# Reading a binder for regucalcin, one mutation at a time

The target is regucalcin from Mucilaginibacter gotjawali; the sequence may be one domain of it.

Target: MADFGLGTMSHTDEPEKGSFYVLDTNHSVTKKMSNVSISNGMAWSADHKIFYYIDTPTFTVVAYDFDKKTAEISNKRIIINIPKEDGSPDGMTIDSGGMLWIAHWDGWQITRWNPDTGKKLLSIPLPAARITSCAFGGDNLEDLYITSAKIGLNNDQLASQPLAGSLFVIKNIGYKGLPAFQFGSQ

Starting binder, a 67-residue minibinder: MKFTITLLTGDDDDTVTIVIDYERKLVTVTVNRDGESKSAVEPLKSPSDKIQELIYEKGDIRPTLRR

Modelled complex:
Amino acid sequence: MADFGLGTMSHTDEPEKGSFYVLDTNHSVTKKMSNVSISNGMAWSADHKIFYYIDTPTFTVVAYDFDKKTAEISNKRIIINIPKEDGSPDGMTIDSGGMLWIAHWDGWQITRWNPDTGKKLLSIPLPAARITSCAFGGDNLEDLYITSAKIGLNNDQLASQPLAGSLFVIKNIGYKGLPAFQFGSQ
Amino acid sequence: MKFTITLLTGDDDDTVTIVIDYERKLVTVTVNRDGESKSAVEPLKSPSDKIQELIYEKGDIRPTLRR
């Protein structure tokens, strides 16, 4: 099955020079947008000392201490408990204020969280049940791109969700993303 | 606080715009299709039902609601 992604992919230290790529069912890579951050259920703090990871089956976000020199992680701790009624946490990204943005499979929303307090700061509803990822994009990383899926929806569900699988955009959302962290980049 | 959500499509003539207004507790959905614009306003609870209903009327598809 093709993986769909929304994010910034860069082989340099230039934080604003990423592109969005989609891998479809024939495994071709198509550039769809530029200047987007990568979202994949992982995020690093701005100083790269903390690695955040979504543990979907447990409905938690965990944090690890991250050693940039060795890529080793340690000191696992649960920092966010996601209510089951919010929908399964899937993709995640981080904004420049250090807050985590989470897409919710079967949750009809993206949410913003404070990783230091574990509190939900914001919910943005969307007209598709299966929200899969979100990432900041645009020239200044001030636009939020949001992916959704129609995979696994039966015919009645597909008929009731005409926007399932759509790519949603919130331009000038009022928050700014961080450039994607590229371990091993030259 | 407001958020404007749009669909990123390859066809600029047909658009769906969703404005979520947290101060007024309203969601406004605007559908532009074939040069015609229609809008609906709903309370901010769950915009999915009304958004889908409006789109279905434009797309000639009966919705089956799911929770």

Everything said here about structure and binding comes from computational prediction, not from measurement.

## L7→A with L8→F

The starting design is the first reference. Its L7 and L8 are neighbors in the binder's first strand. L7 packs against the target's L163, S166 and F168. L8 packs against the target's Y145, L167 and V169, and its backbone hydrogen-bonds with the backbone of L167.

Would shrinking L7 to alanine while enlarging L8 to phenylalanine disrupt binding to the target?

No, the prediction is that it enhances binding, and both mutations enter the reference. A7 still touches the target's L163 and F168 but leaves S166. F8 keeps the backbone bond to L167 and packs on V169, without the old side-chain contacts to Y145 and L167. The contact list gets shorter, so it does not explain the gain, and the two mutations can't be credited separately.

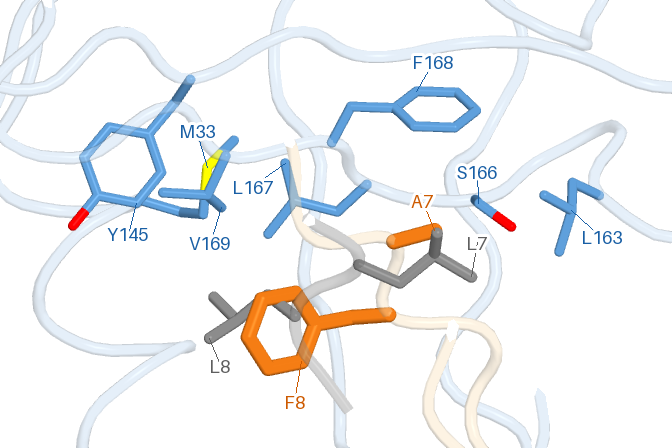
L7→A and L8→F beside target residues M33, Y145, L163, S166, L167, F168 and V169, with the old side chains gray, the new ones orange and the target's residues blue. Each close-up shows one of several predicted models, with close polar atoms joined by dashes; the text goes by what most predictions agree on, which may be fewer bonds.

## I18→V with Y22→V

I18, in the binder's second strand, packs on the target's P127. Y22, in the loop that follows, lies against the target's L122, and its side chain hydrogen-bonds to the backbone of S123.

Tag the mutant that carries valine at both positions: better, worse or tie?

Worse, by prediction, so the reference keeps I18 and Y22. V18 still meets P127, while V22 turns up against the target's P125 in a shifted pose. F8 gains L167, but F3 loses Y175. Valine is smaller than tyrosine and has no hydroxyl, so it cannot replace the bond to S123; that may contribute, though the paired mutations leave it unsettled.

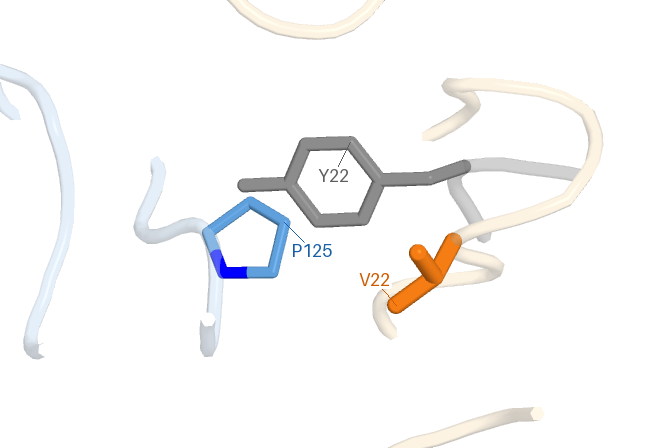
Y22→V near target residue P125, with the old binder laid onto the new pose.

## Q52→R

Q52 sits on the binder's first helix. In the reference it packs against the target's W108, P127 and Q161, and its side chain hydrogen-bonds to the backbone of S160.

Does swapping in a longer, positively charged arginine disrupt the binder's association with the target?

No, the predicted association is essentially unaffected, and the reference stays as it is. R52 keeps only the contact with W108. Losing so much without a predicted penalty is not something the contacts explain; perhaps arginine's long side chain gets enough from the aromatic W108 to compensate.

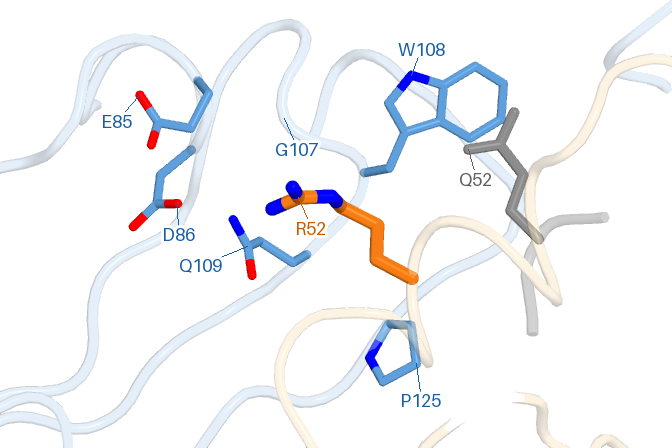
Q52→R near target residues E85, D86, G107, W108, Q109 and P125, with the old binder laid onto the new pose.

## A7→N with Y56→H

A7, gained earlier in strand 1, touches the target's L163 and F168. Y56, on the first helix, packs on the target's S160 and P162.

Is the mutant with N7 and H56 a stronger binder?

No, it is predicted to be a weaker one, and neither mutation is kept. N7 holds on to F168 but loses L163, and H56 has only a faint contact with A159. New packing by F8 on L167 and by P47 on P125 doesn't rescue it. Asparagine's polar side chain is probably a poor match for a greasy neighborhood, but the histidine could equally be at fault.

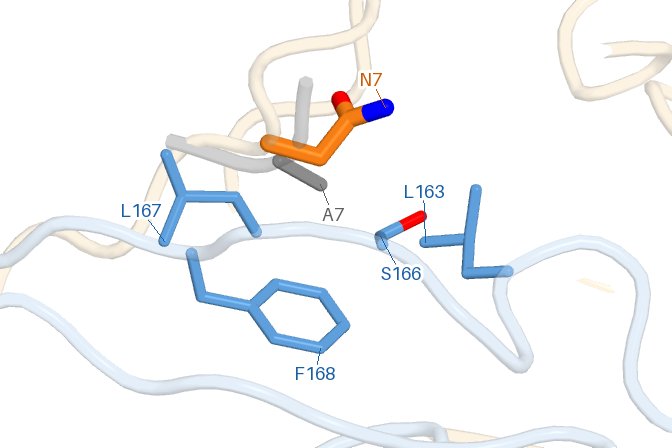
A7→N beside target residues L163, S166, L167 and F168.

## T9→V

T9 lies in the loop just after strand 1, making only light contact with the target's L163 and S166.

Pick the right word for the binding of the V9 mutant: stronger or weaker?

Neither; the prediction is about equal, and T9 remains in the reference. V9 grazes L163 alone. A residue with so little contact probably has little to lose or gain when its hydroxyl gives way to a methyl.

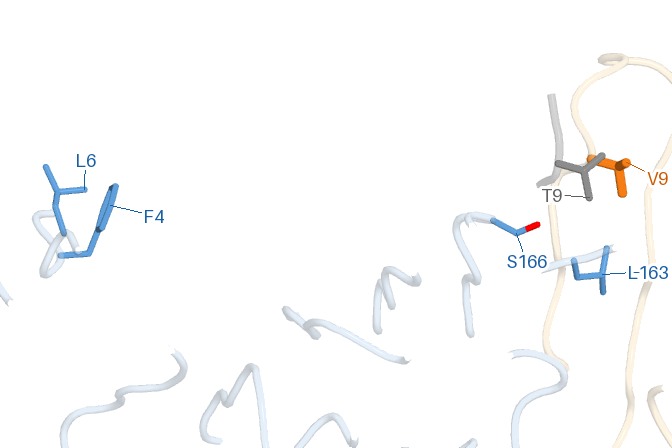
T9→V near target residues F4, L6, L163 and S166.

## I51→V

I51, on the first helix, packs against two target prolines, P125 and P127.

Give a verdict on trimming it to valine: tighter, looser or same binding?

Same, as far as the prediction can tell, so I51 stays. V51 is one carbon smaller and keeps only a slight touch on P127. The contact shrinks without a visible cost, perhaps because the side chain is still hydrophobic.

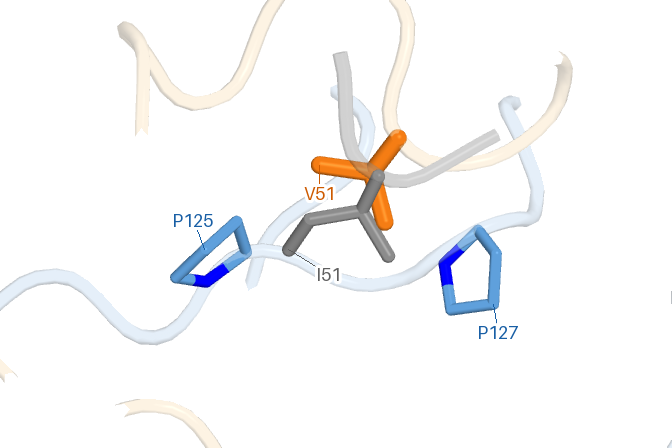
I51→V beside target residues P125 and P127.

## F3→G

F3 opens the contact surface of strand 1. Its ring packs against the target's L122, I124, I170, I173 and Y175.

Would replacing it with glycine, which has no side chain, disrupt binding to the target?

Yes, binding is predicted to be badly disrupted, and F3 is retained. The model no longer settles on a trustworthy arrangement, so there are no new contacts to read. The likely reason is simple: glycine offers nothing to fill the space of a large aromatic ring among hydrophobic residues.

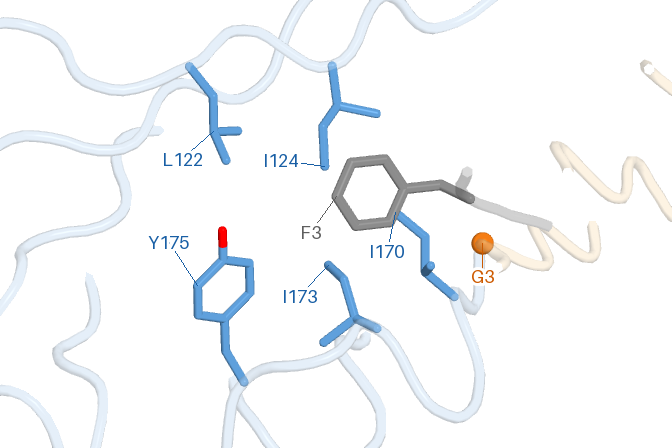
F3→G at target residues L122, I124, I170, I173 and Y175.

## T6→H

T6 sits mid-strand. Its recorded link to the target is a hydrogen bond between its backbone and that of V169.

Tag the H6 mutant: better, worse or tie?

Tie, by prediction, and the reference keeps T6. H6 preserves the backbone bond to V169, and elsewhere the binder's P63 now packs on the target's A159. Since the bond comes from the backbone, it can survive a change of side chain, which may be why little happens.

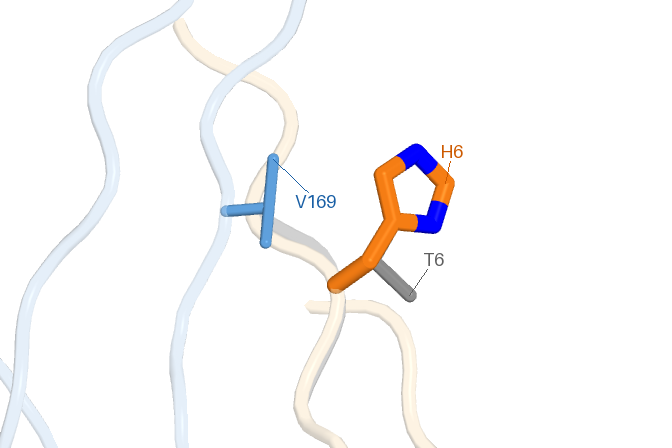
T6→H beside target residue V169.

## A7→D with I51→F

Two positions return together. A7 touches the target's L163 and F168; I51 packs on the target's P125 and P127.

Does putting aspartate at 7 and phenylalanine at 51 disrupt the binder's association with the target?

Yes, severely, according to the prediction, and both mutations are dropped. No dependable pose emerges, so the new contacts are unknown. A negative charge set against L163 and F168 is a plausible culprit, but the bulkier ring at 51 may share the blame.

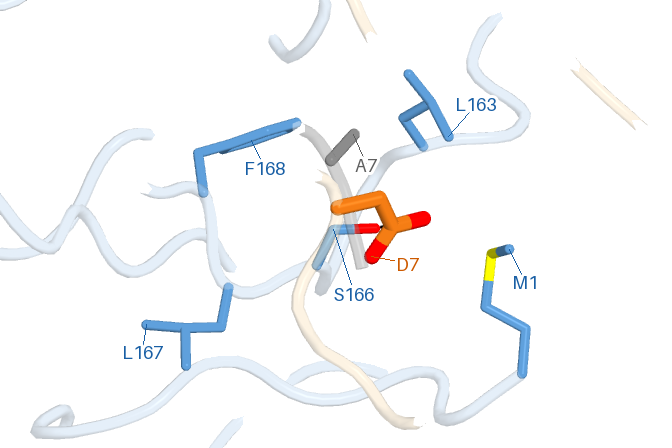
A7→D near target residues M1, L163, S166, L167 and F168.

## Y56→K

Y56 again, this time alone. In the reference its ring packs on the target's S160 and P162.

Is the K56 mutant a stronger binder?

No, it is predicted to bind about as well, and Y56 stays. The pose shifts: K56 leaves S160 and P162 and packs on the target's W108, while I51 loses P127. Lysine's long, flexible chain may find enough at W108 to offset what the tyrosine gave up.

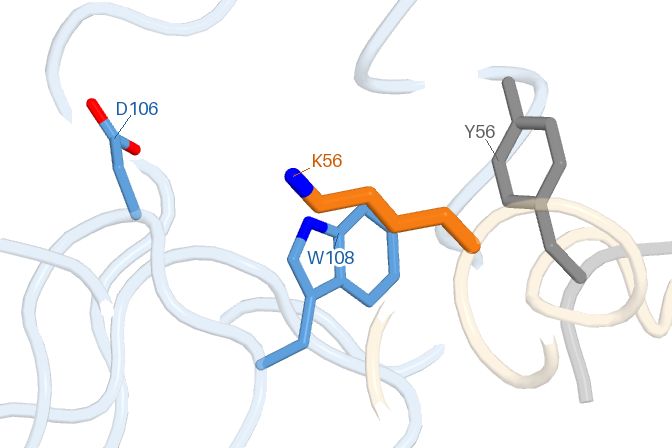
K56 in place of Y56 near target residues D106 and W108, with the old binder laid onto the new pose.

## A7→R with G10→N

A7 still touches the target's L163 and F168. G10, in the loop after strand 1, has no steady contact with the target.

Pick the right word for this double mutant's binding: stronger or weaker?

Weaker, by prediction, and the reference is unchanged. R7 packs on L163 and S166 but loses F168, and N10 still has no steady contact. F8 trades V169 for L167. A long, charged side chain probably fits poorly where a small alanine sat, although the change at 10 can't be ruled out.

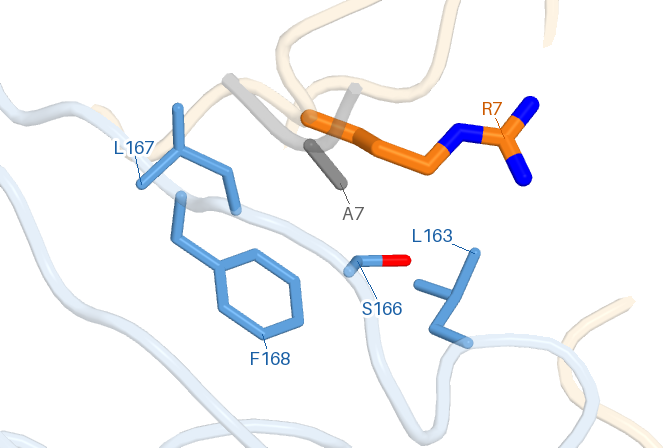
A7→R beside target residues L163, S166, L167 and F168.

## T6→V

T6 returns too, with its backbone hydrogen-bonded to that of the target's V169.

Give a verdict on valine here: tighter, looser or same binding?

Tighter, the prediction says, and V6 joins the reference. The bond to V169 persists. A new backbone hydrogen bond links T4 to the target's K171, and F8 adds packing on L167, while F3 loses Y175 and Y22 loses its bond to S123. V6 itself gains no contact; valine's preference for strands may help the edge pair more fully.

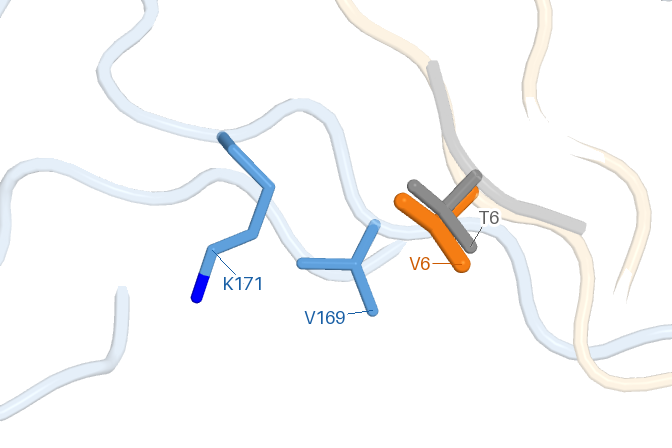
T6→V beside target residues V169 and K171.

## I5→L

I5, in strand 1, packs against the target's L126, F168 and I170.

Would leucine, an equally greasy side chain of the same size, disrupt binding to the target?

Yes, and the predicted loss is large, so I5 stays. The model finds no pose it can stand behind, leaving no contacts to compare. Because size and greasiness are matched, the difference probably lies in shape: isoleucine branches next to the backbone, leucine one carbon further out.

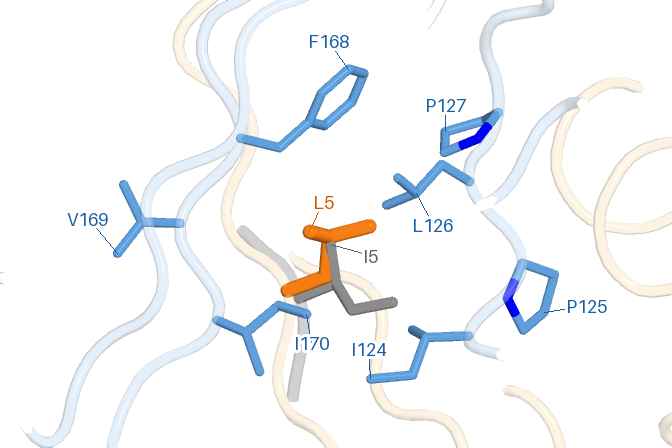
I5→L near target residues I124, P125, L126, P127, F168, V169 and I170.

## I51→L

In the current reference, I51 on the first helix packs on the target's P125 only.

Tag the L51 mutant: better, worse or tie?

Better, and by a wide margin in the prediction, so L51 is carried forward. It packs on P125, L126 and P127, while Y56 gains both packing on L163 and a side-chain hydrogen bond to that residue's backbone. Leucine's different branching probably lets it reach more of this hydrophobic patch.

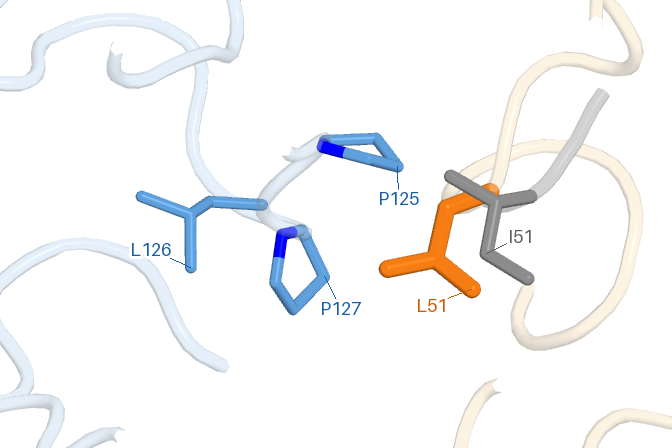
I51→L beside target residues P125, L126 and P127.

## F8→Q with Y56→F

F8 packs on the target's L167 and V169, and its backbone hydrogen-bonds with that of L167. Y56 now packs on the target's P127, Q161, P162 and L163, and its side chain hydrogen-bonds to the backbones of P127 and L163.

Does changing both disrupt the binder's association with the target?

Yes, drastically, by prediction, and both mutations are rejected. Q8 merely brushes S166 and L167, and F56 keeps only P162 and L163. T4's bond to K171 disappears, though Y22 regains its bond to S123. Glutamine is polar where phenylalanine was greasy, and F56 lacks the hydroxyl needed for its old bonds; either could matter.

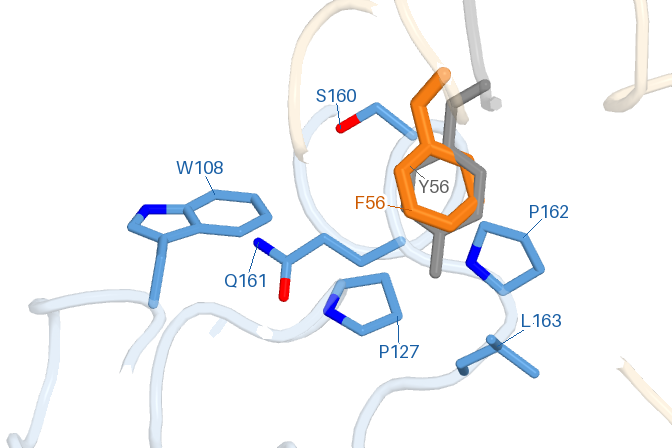
Y56→F near target residues W108, P127, S160, Q161, P162 and L163.

## The design that remains

The last reference is the best of the series. It carries T6→V, L7→A, L8→F and I51→L, and is predicted to bind far better than the starting design.

Final binder: MKFTIVAFTGDDDDTVTIVIDYERKLVTVTVNRDGESKSAVEPLKSPSDKLQELIYEKGDIRPTLRR

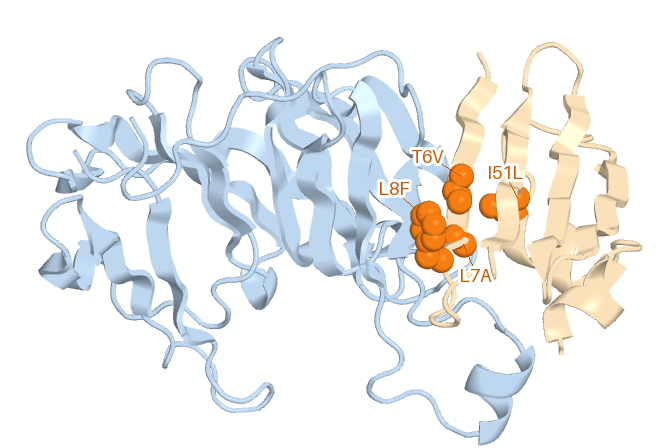
The whole final complex, with the target pale blue, the binder pale orange, and the side chains that differ from the start (V6, A7, F8 and L51) as orange spheres.

## What this target wants from a binder

The predictions favor a binder strand that pairs with the target's 167–171 stretch through the backbones of positions 4, 6 and 8, backed by a helix resting on the target's prolines.

Along the strand, position 3 needs a large hydrophobic side chain, and position 5 favors isoleucine so specifically that even leucine fails. Position 6 does best with valine but tolerates histidine. Position 7 seems to want something small and uncharged: asparagine, aspartate and arginine all did worse, though each arrived with a second mutation. Position 8 appears to favor a bulky hydrophobic residue, with the same caution about glutamine.

On the helix, position 51 favors leucine against P125, L126 and P127; valine matched isoleucine, and phenylalanine was tried only alongside aspartate at 7. Tyrosine is the safest choice at 56, although lysine held even before L51 arrived, and histidine and phenylalanine were never tested alone. Positions 9 and 52 look forgiving. Above all, avoid emptying position 3, reshaping position 5, or placing polar or charged groups against L163 and F168.